# Mutating a minibinder against a Gordonibacter acetyltransferase

The target was a Gordonibacter protein from the acetyltransferase group that includes N-acetylases of ribosomal proteins.

Target sequence: MDVTLRPFEDDDLPRLRRWLAADHVRPWFEQPEDWMAEVEGRHGEYAWISHFVIEADGDPAGFCQLYPFSASGEDWNGALPVEGTYSLDYLLGEPTLLRRGIARAALSQLIGLIAAEPDAERIIVQPDRENVASRGLLRALGFAYDEADDLFAMDV

Starting binder: ESAQERRRRQRELFARFGPSPFSIVDEVFELARRLEEAGKKKSARSKYRWLLRHIDLTDEQREAVERRLEELAR

This is the structural model for those sequences.
């Protein structure tokens, strides 16, 4: 299976809305209209976020994004600096695509894009404690779990 | 770098190298070299270590990265 990333395009908006409504996605991506608004604003207010479609064998299979943490206003970084910190989000659109290595391949590529950012020093991610699949994937990708701050981190 | 410049650079990476792991290796290695030349030794070491820890490098690539890390340790 050939997994690739490409920049998000307007034609992807209807499929993202459908994916956000799916039962396997909804528990982890609360407030789907906020997510849609952020992606719709990717050429303006949210241009600081880089948005991608995950493709499997050339077909749209999921969504992912990367961003500098300092631009987000988020504060769950614990003791880690805001400067040089990036974060990411991802989802696969169909439940039948789970457990096929698609998310792992997509995140490996996304992590590489972050590592190629001149100002990137680390990646942090904070999946919900109940999201066992995502937490397991982050460990498999080489993230270290910080129990004190309940976050996953990787130096880049 | 503005957010627009970053997005343009990422589109150029996709257009030039595609999303292959080999293309990313070259880009991260060249970034690490630029960081060295700018005197940012800690940042350069981090990029080189990331390549060693997280990428299946060819023997030639691994030797090149290890040589840079040895040089930075002097």
């Amino acid at each position: 299976m050939d997994v690739t990333l490409r920049p998000f395009e307007d034609d992807d908006l209807p499929r993202l809305r459908r994916w956000l409504a799916a039962d396997h996605v909804r528990p982890w991506f609360e407030q789907p209209e906020d997510w849609m608004a952020e992606v719709e604003g990717r050429h303006g207010e949210y241009a600081w976020i880089s948005h991608f479609v995950i493709e499997a064998d050339g077909d749209p299979a999921g969504f992912c994004q990367l961003y500098p943490f300092s631009a987000s206003g988020e504060d769950w970084n614990g003791a880690l600096p805001v400067e040089g910190t990036y974060s990411l989000d991802y989802l696969l659109g169909e439940p039948t695509l789970l457990r096929r290595g698609i998310a792992r391949a997509a995140l490996s590529q996304l992590i590489g894009l972050i590592a190629a950012e001149p100002d990137a020093e680390r990646i942090i991610v904070q999946p919900d404690r109940e999201n066992v699949a995502s937490r397991g994937l982050l460990r498999a990708l080489g993230f270290a779990y910080d129990e004190a701050d309940d976050l996953f981190a990787m130096d880049v | 770098e503005s957010a627009q410049e970053r997005r343009r650079r990422q589109r150029e990476l996709f257009a030039r190298f595609g999303p292959s792991p080999f293309s990313i290796v070259d880009e991260v290695f060249e970034l690490a070299r630029r960081l060295e030349e700018a005197g940012k030794k800690k940042s350069a070491r981090s990029k080189y270590r990331w390549l060693l820890r997280h990428i299946d490098l060819t023997d030639e690539q691994r030797e090149a990265v290890e040589r840079r890390l040895e040089e930075l340790a002097r």

All structures and binding outcomes here were predicted by computer, and none was measured.

## 1. Binder positions 10, 47, 50 and 54

The first design put asparagine in place of Gln10, leucine in place of Lys47, methionine in place of Trp50 and threonine in place of His54. The bottom line was far poorer predicted binding than the template (the best design so far, here the starting binder).

No reliable complex emerged. In the template, Gln10 hydrogen-bonded to target Ser50 and Glu117, Lys47 bonded to the target backbone at Ala115, Glu117 and Ala120, and Trp50 and His54 supplied packing. Disturbing any of these could have mattered.

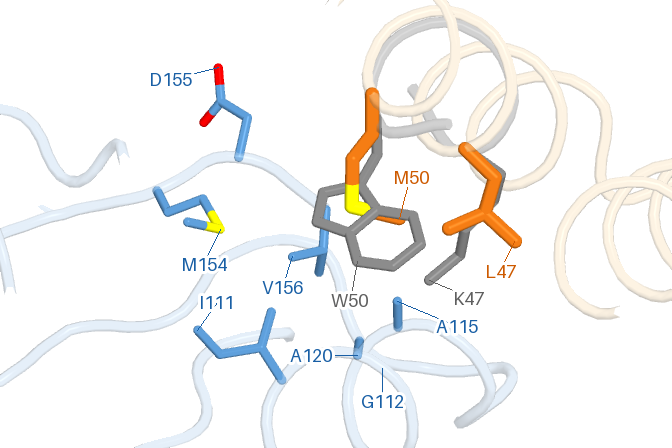
Methionine in place of Trp50 and leucine in place of Lys47, overlaid on the template's pose near target Ile111, Ala115 and Val156, with old side chains gray, new ones orange and target residues blue. Throughout, dashed lines are the polar contacts of just the one model drawn; the description keeps to bonds found in a majority of the models.

## 2. Binder position 50

With leucine in place of Trp50, the binder was predicted to bind less tightly than the template.

From helix 3, tryptophan covered target Ile111, Gly112, Ala115 and Val156. Leucine missed Gly112, and binder His54 shifted from target Gly142 and Met154 to Ile111. A broad ring probably filled the space over glycine better.

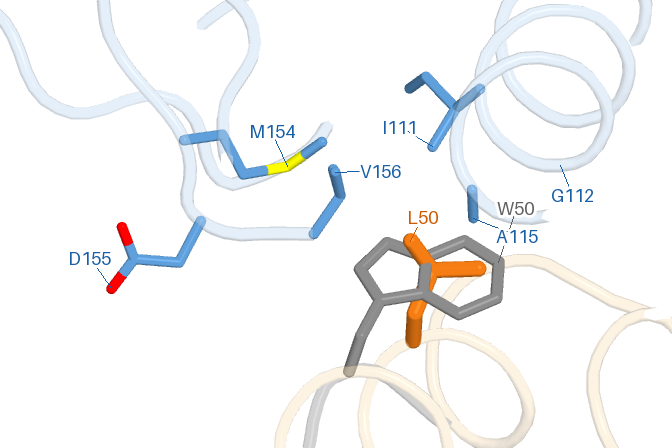
Leucine in place of Trp50, near target Ile111, Gly112, Ala115 and Val156.

## 3. Binder positions 3, 9, 28 and 35

Next came valine in place of Ala3, leucine in place of Arg9, serine in place of Val28 and lysine in place of Leu35. Versus the template, predicted binding was much weaker.

The binder's placement was uncertain. Leucine could not keep Arg9's salt bridge to target Glu117, and polar serine may have suited target Ala115 and Ala116 less than valine had.

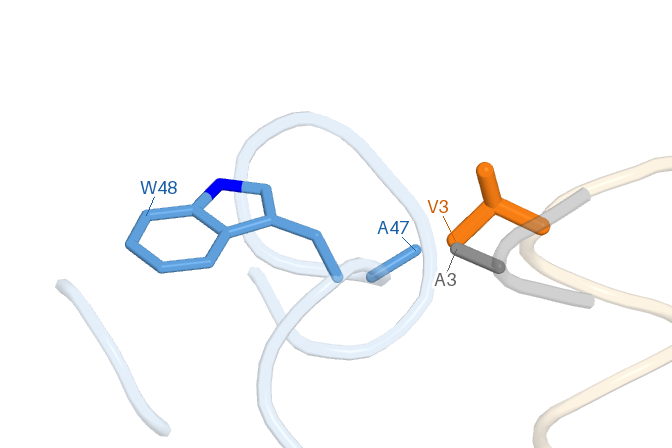
Valine in place of Ala3, near target Ala47 and Trp48.

## 4. Binder positions 7, 9, 27 and 54

This design had lysine in place of both Arg7 and Arg9, proline in place of Glu27 and asparagine in place of His54. Its predicted affinity was greatly diminished relative to the template.

No dependable contacts were available to explain this. Proline, lacking a backbone NH, may have disrupted helix 2, but it was not tested alone.

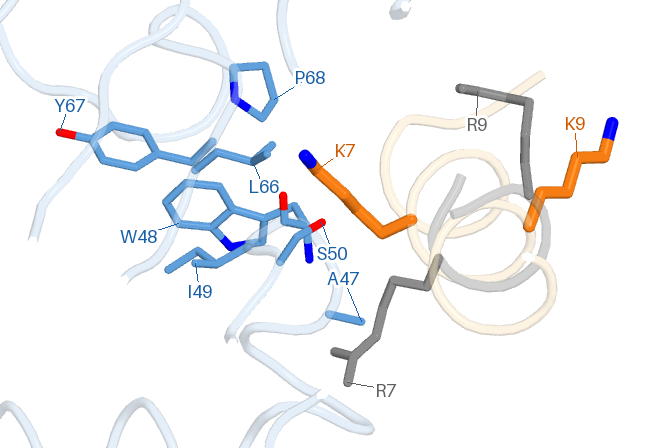
Lysine in place of Arg7 and Arg9, near target Ala47, Trp48 and Ser50.

## 5. Binder positions 2, 24, 25 and 47

For the binder carrying threonine in place of Ser2, aspartate in place of Ile24, isoleucine in place of Val25 and tyrosine in place of Lys47, modelled association was strongly disfavored relative to the template.

It found no convincing pose. Ser2 and Val25 had lacked steady target contacts, so likelier causes were losing Ile24's packing against target Gly112 or Lys47's hydrogen bonds.

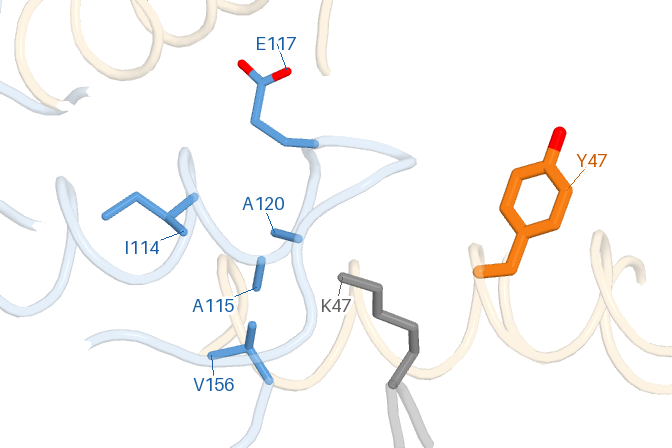
Tyrosine in place of Lys47, overlaid on the template's pose near target Ala115, Glu117 and Ala120.

## 6. Binder position 47

The predicted effect of phenylalanine in place of Lys47, judged against the template, was a large reduction in binding.

This helix 3 mutation alone left the complex uncertain. Lysine had bonded to the backbone where a target helix ended in a loop. Exposed carbonyl oxygens at such sites welcome a positive hydrogen-bond donor, a role phenylalanine cannot fill.

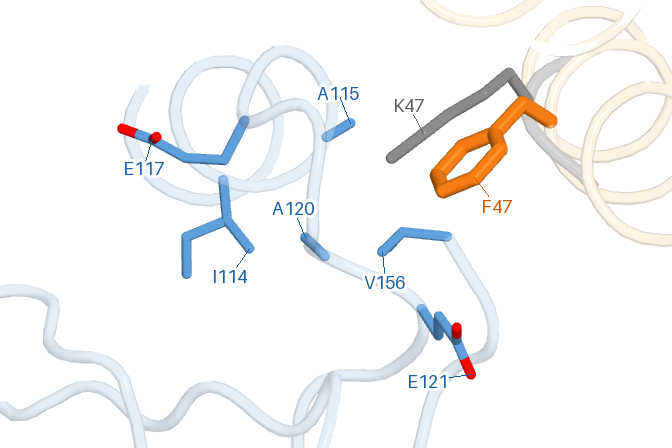
Phenylalanine in place of Lys47, overlaid on the template's pose near target Ala115, Glu117 and Ala120.

## 7. Binder position 43

The bottom line on arginine in place of Ser43 was improved predicted binding, and this design became the template.

Serine, on helix 3, had made no lasting target contact. The longer, positive arginine formed a salt bridge with target Glu121 and hydrogen bonds to the backbone of Pro118 and Ala120. These apparently outweighed the loss of binder Lys47's bond to target Glu117.

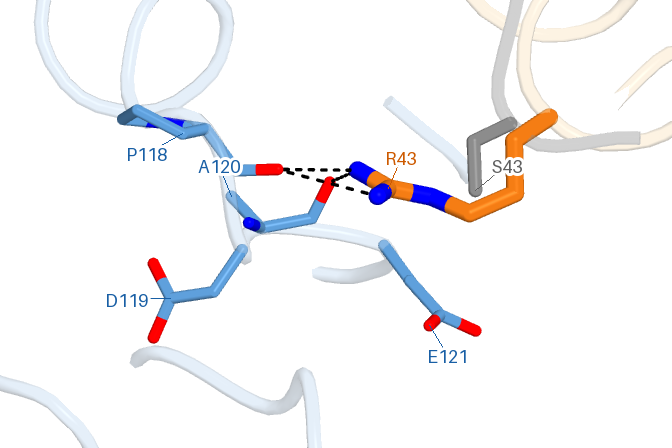
Arginine in place of Ser43, near target Pro118, Ala120 and Glu121.

## 8. Binder positions 4, 7, 27 and 28

With arginine in place of both Gln4 and Glu27, glutamate in place of Arg7 and alanine in place of Val28, the binder was expected to bind far less tightly than the new template.

No trustworthy pose resulted. Of the replaced residues, only Val28 had packed firmly, against target Ala115 and Ala116. Shortening it was one plausible cause, and the charge changes were another.

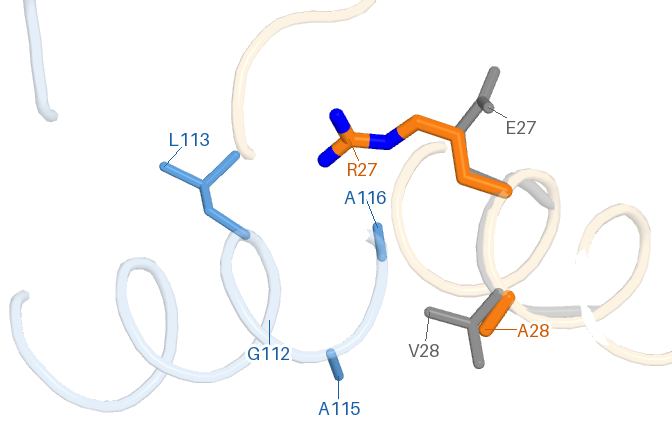
Alanine in place of Val28 and arginine in place of Glu27, near target Ala115 and Ala116.

## 9. Binder positions 24, 43, 54 and 62

This design combined aspartate in place of Ile24, serine in place of Arg43, asparagine in place of His54 and threonine in place of Arg62. Against the template, computed binding was much weaker.

The binder could not be placed reliably. Serine gave up the salt bridge to target Glu121, but the starting binder had docked with Ser43, so other mutations probably contributed.

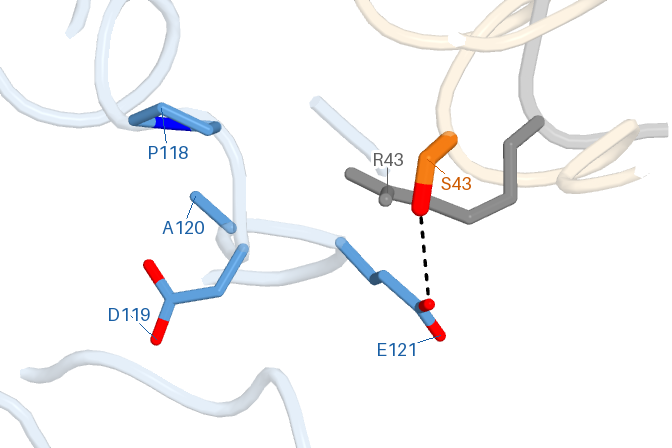
Serine in place of Arg43, near target Pro118, Ala120 and Glu121.

## 10. Binder positions 32, 37, 43 and 47

With valine in place of Ala32, alanine in place of Glu37, serine in place of Arg43 and tyrosine in place of Lys47, predicted affinity fell far below the template's.

The complex was unresolved. Ala32 and Glu37 had not engaged the target steadily, which pointed toward the loss of both positive side chains holding the loop around target Ala120.

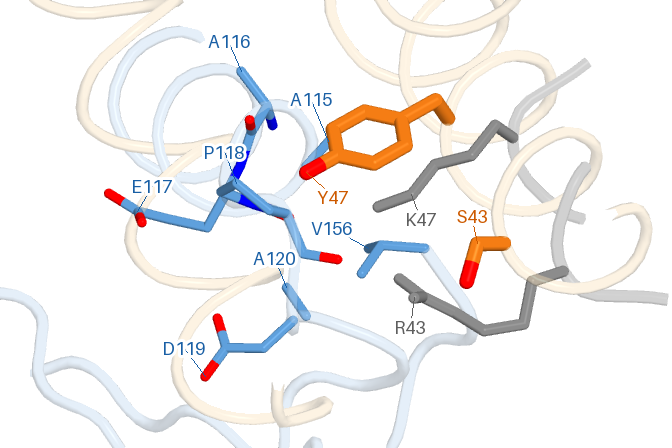
Serine in place of Arg43 and tyrosine in place of Lys47, overlaid on the template's pose near target Glu117, Pro118 and Ala120.

## 11. Binder position 24

For the binder carrying glutamine in place of Ile24, predicted association was heavily disfavored relative to the template.

Like isoleucine, glutamine reached from helix 2 to target Gly112, and it added a hydrogen bond to the backbone of target Gln109. That bond apparently did not repay the cost of burying a polar group.

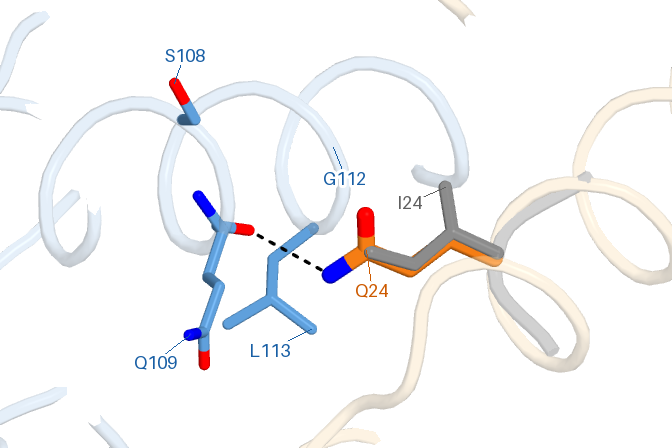
Glutamine in place of Ile24, near target Gln109 and Gly112.

## 12. Binder positions 7, 14, 19 and 31

This design put histidine in place of Arg7, leucine in place of Phe14, glycine in place of Pro19 and valine in place of Leu31. The predicted effect on binding was an improvement, and all four joined Arg43 in the template.

On helix 1, Arg7 had by then no stable contact, whereas histidine bonded to the backbone of target Ala47 and Ile49 and rested against Ala47 and Ser50. Leu14 touched target Leu5, Phe52 and Leu113, where the outgoing template's phenylalanine reached only Leu113. Val31 still met target Ala116 and Pro118, while Gly19 lost proline's contacts with target Thr4 and Gln109. No single mutation could be credited.

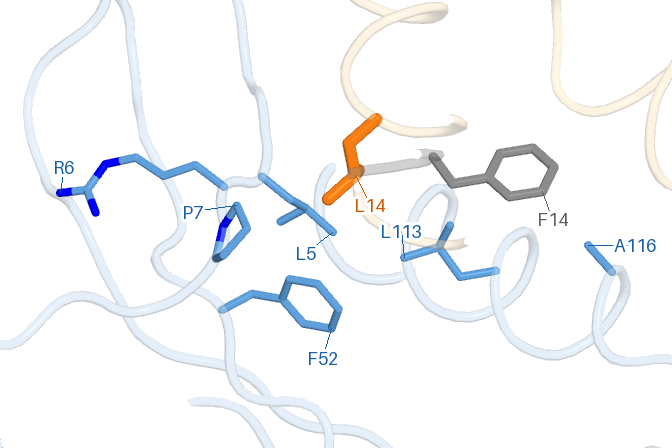
Leucine in place of Phe14, near target Leu5, Phe52 and Leu113.

## 13. Binder position 24

The bottom line on glutamine in place of Ile24, now on the updated template, was poorer predicted binding.

Glutamine again kept the contact with target Gly112, this time bonding to the backbone of Ser108. On both templates, nonpolar packing seemed worth more here than an extra hydrogen bond.

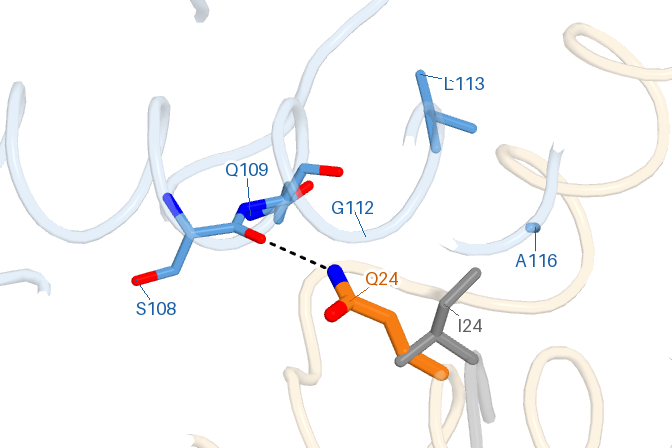
Glutamine in place of Ile24, near target Ser108 and Gly112.

## 14. Binder position 14

With tyrosine in place of Leu14, the binder was predicted to hold the target less tightly than the template did.

Tyrosine kept target Leu5 but lost Phe52 and Leu113, and binder Arg6 lost its salt bridge to target Glu117. Since phenylalanine had reached this whole hydrophobic patch in the starting binder, the hydroxyl may have mattered more than the ring.

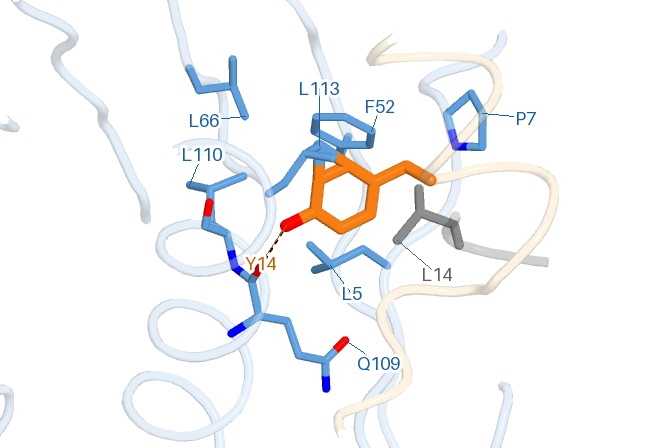
Tyrosine in place of Leu14, near target Leu5, Phe52 and Leu113.

## 15. Binder position 28

Tryptophan in place of Val28, versus the template, gave much weaker modelled binding.

It kept valine's contacts with target Ala115 and Ala116 and reached Gly112. However, binder Ile24 lost that glycine, and binder His7 lost target Ile49 and Ser50. The bulky ring probably crowded its neighbor and shifted the binder.

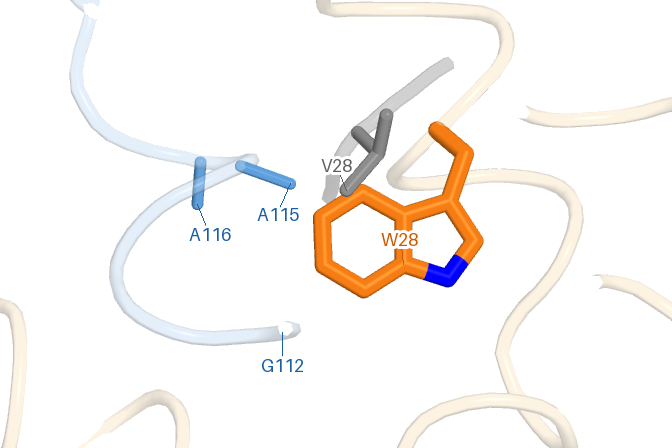
Tryptophan in place of Val28, near target Gly112, Ala115 and Ala116.

## 16. Binder position 13

With isoleucine in place of Leu13, predicted affinity was roughly retained, and the template stayed unchanged.

Both isomers leaned from helix 1 onto target Leu113, suggesting that either shape fitted. Binder Arg6 traded its salt bridge with target Glu117 for contacts with Pro68 and Tyr86.

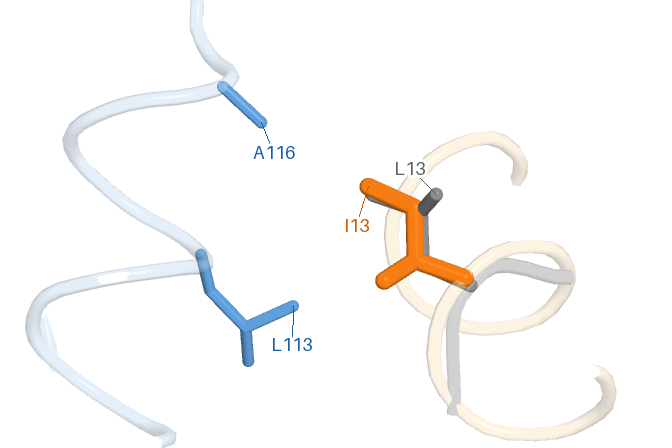
Isoleucine in place of Leu13, near target Leu113 and Ala116.

## 17. Binder position 26

For the binder carrying glutamate in place of Asp26, computed association was about on par with the template, which was kept.

Neither residue made steady target contact from this helix 2 position, and the charge was preserved.

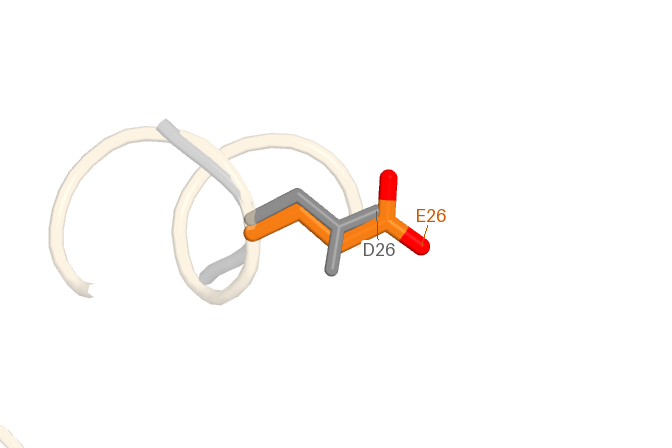
Glutamate in place of Asp26, with no target residue close enough to show.

## 18. Binder position 24

The predicted effect of aspartate in place of Ile24 was a large reduction in binding compared with the template.

Aspartate lost the packing on target Gly112 and found no substitute, while binder Arg6 lost its salt bridge to target Glu117. Like glutamine, it suggested that this site needed a hydrophobic side chain.

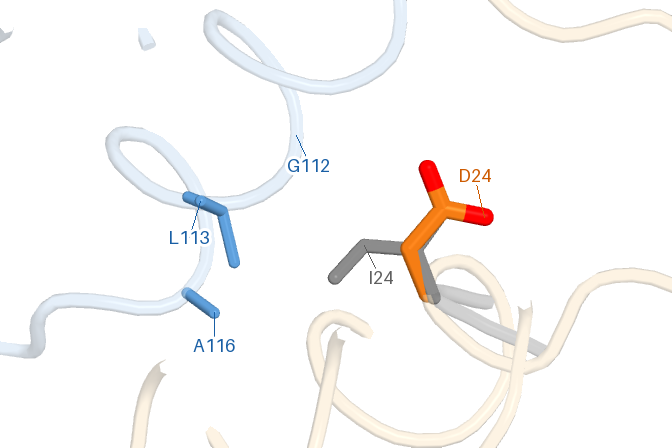
Aspartate in place of Ile24, near target Gly112, Leu113 and Ala116.

## 19. Binder positions 14, 28, 43 and 47

This design carried glutamine in place of Leu14, serine in place of Val28, histidine in place of Arg43 and tyrosine in place of Lys47. The bottom line was far poorer predicted binding than the template.

No credible pose emerged. Hydrophobic packing residues had turned polar and the positive residues holding the target loop were gone, so the causes could not be separated.

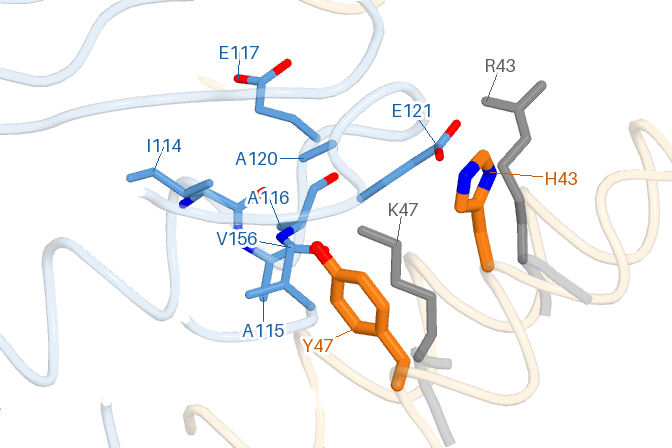
Tyrosine in place of Lys47 and histidine in place of Arg43, overlaid on the template's pose near target Glu117, Ala120 and Glu121.

## What the predictions favored

Design 12 was the best overall, carrying His7, Leu14, Gly19, Val31 and Arg43. Its interface was confidently modelled, and its predicted binding was far better than the starting binder's.

Final binder: ESAQERHRRQRELLARFGGSPFSIVDEVFEVARRLEEAGKKKRARSKYRWLLRHIDLTDEQREAVERRLEELAR

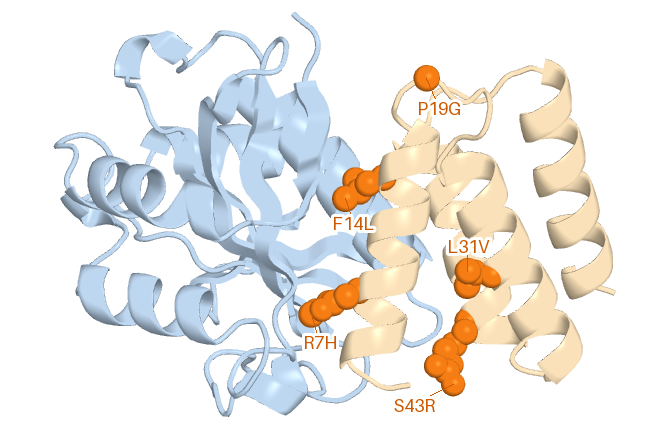
The final complex, with the target pale blue, the binder pale orange and side chains that differ from the start as orange spheres.

The predictions favored long, positive hydrogen-bond donors beside the target's Glu117 to Glu121 loop: lysine at binder position 47 and arginine at 43. Along the target helix bearing Gly112, Ala115 and Ala116, they favored nonpolar binder residues of matched size, with broad Trp50, branched Ile24 and compact Val28. Leucine at binder position 14 suited the patch of target Leu5, Phe52 and Leu113, while binder His7, Gly19 and Val31 were supported only as part of a combination.

The predictions argued against phenylalanine at binder position 47, polar or acidic residues at 24, a bulky ring at 28, tyrosine at 14 and shrinking Trp50 to leucine.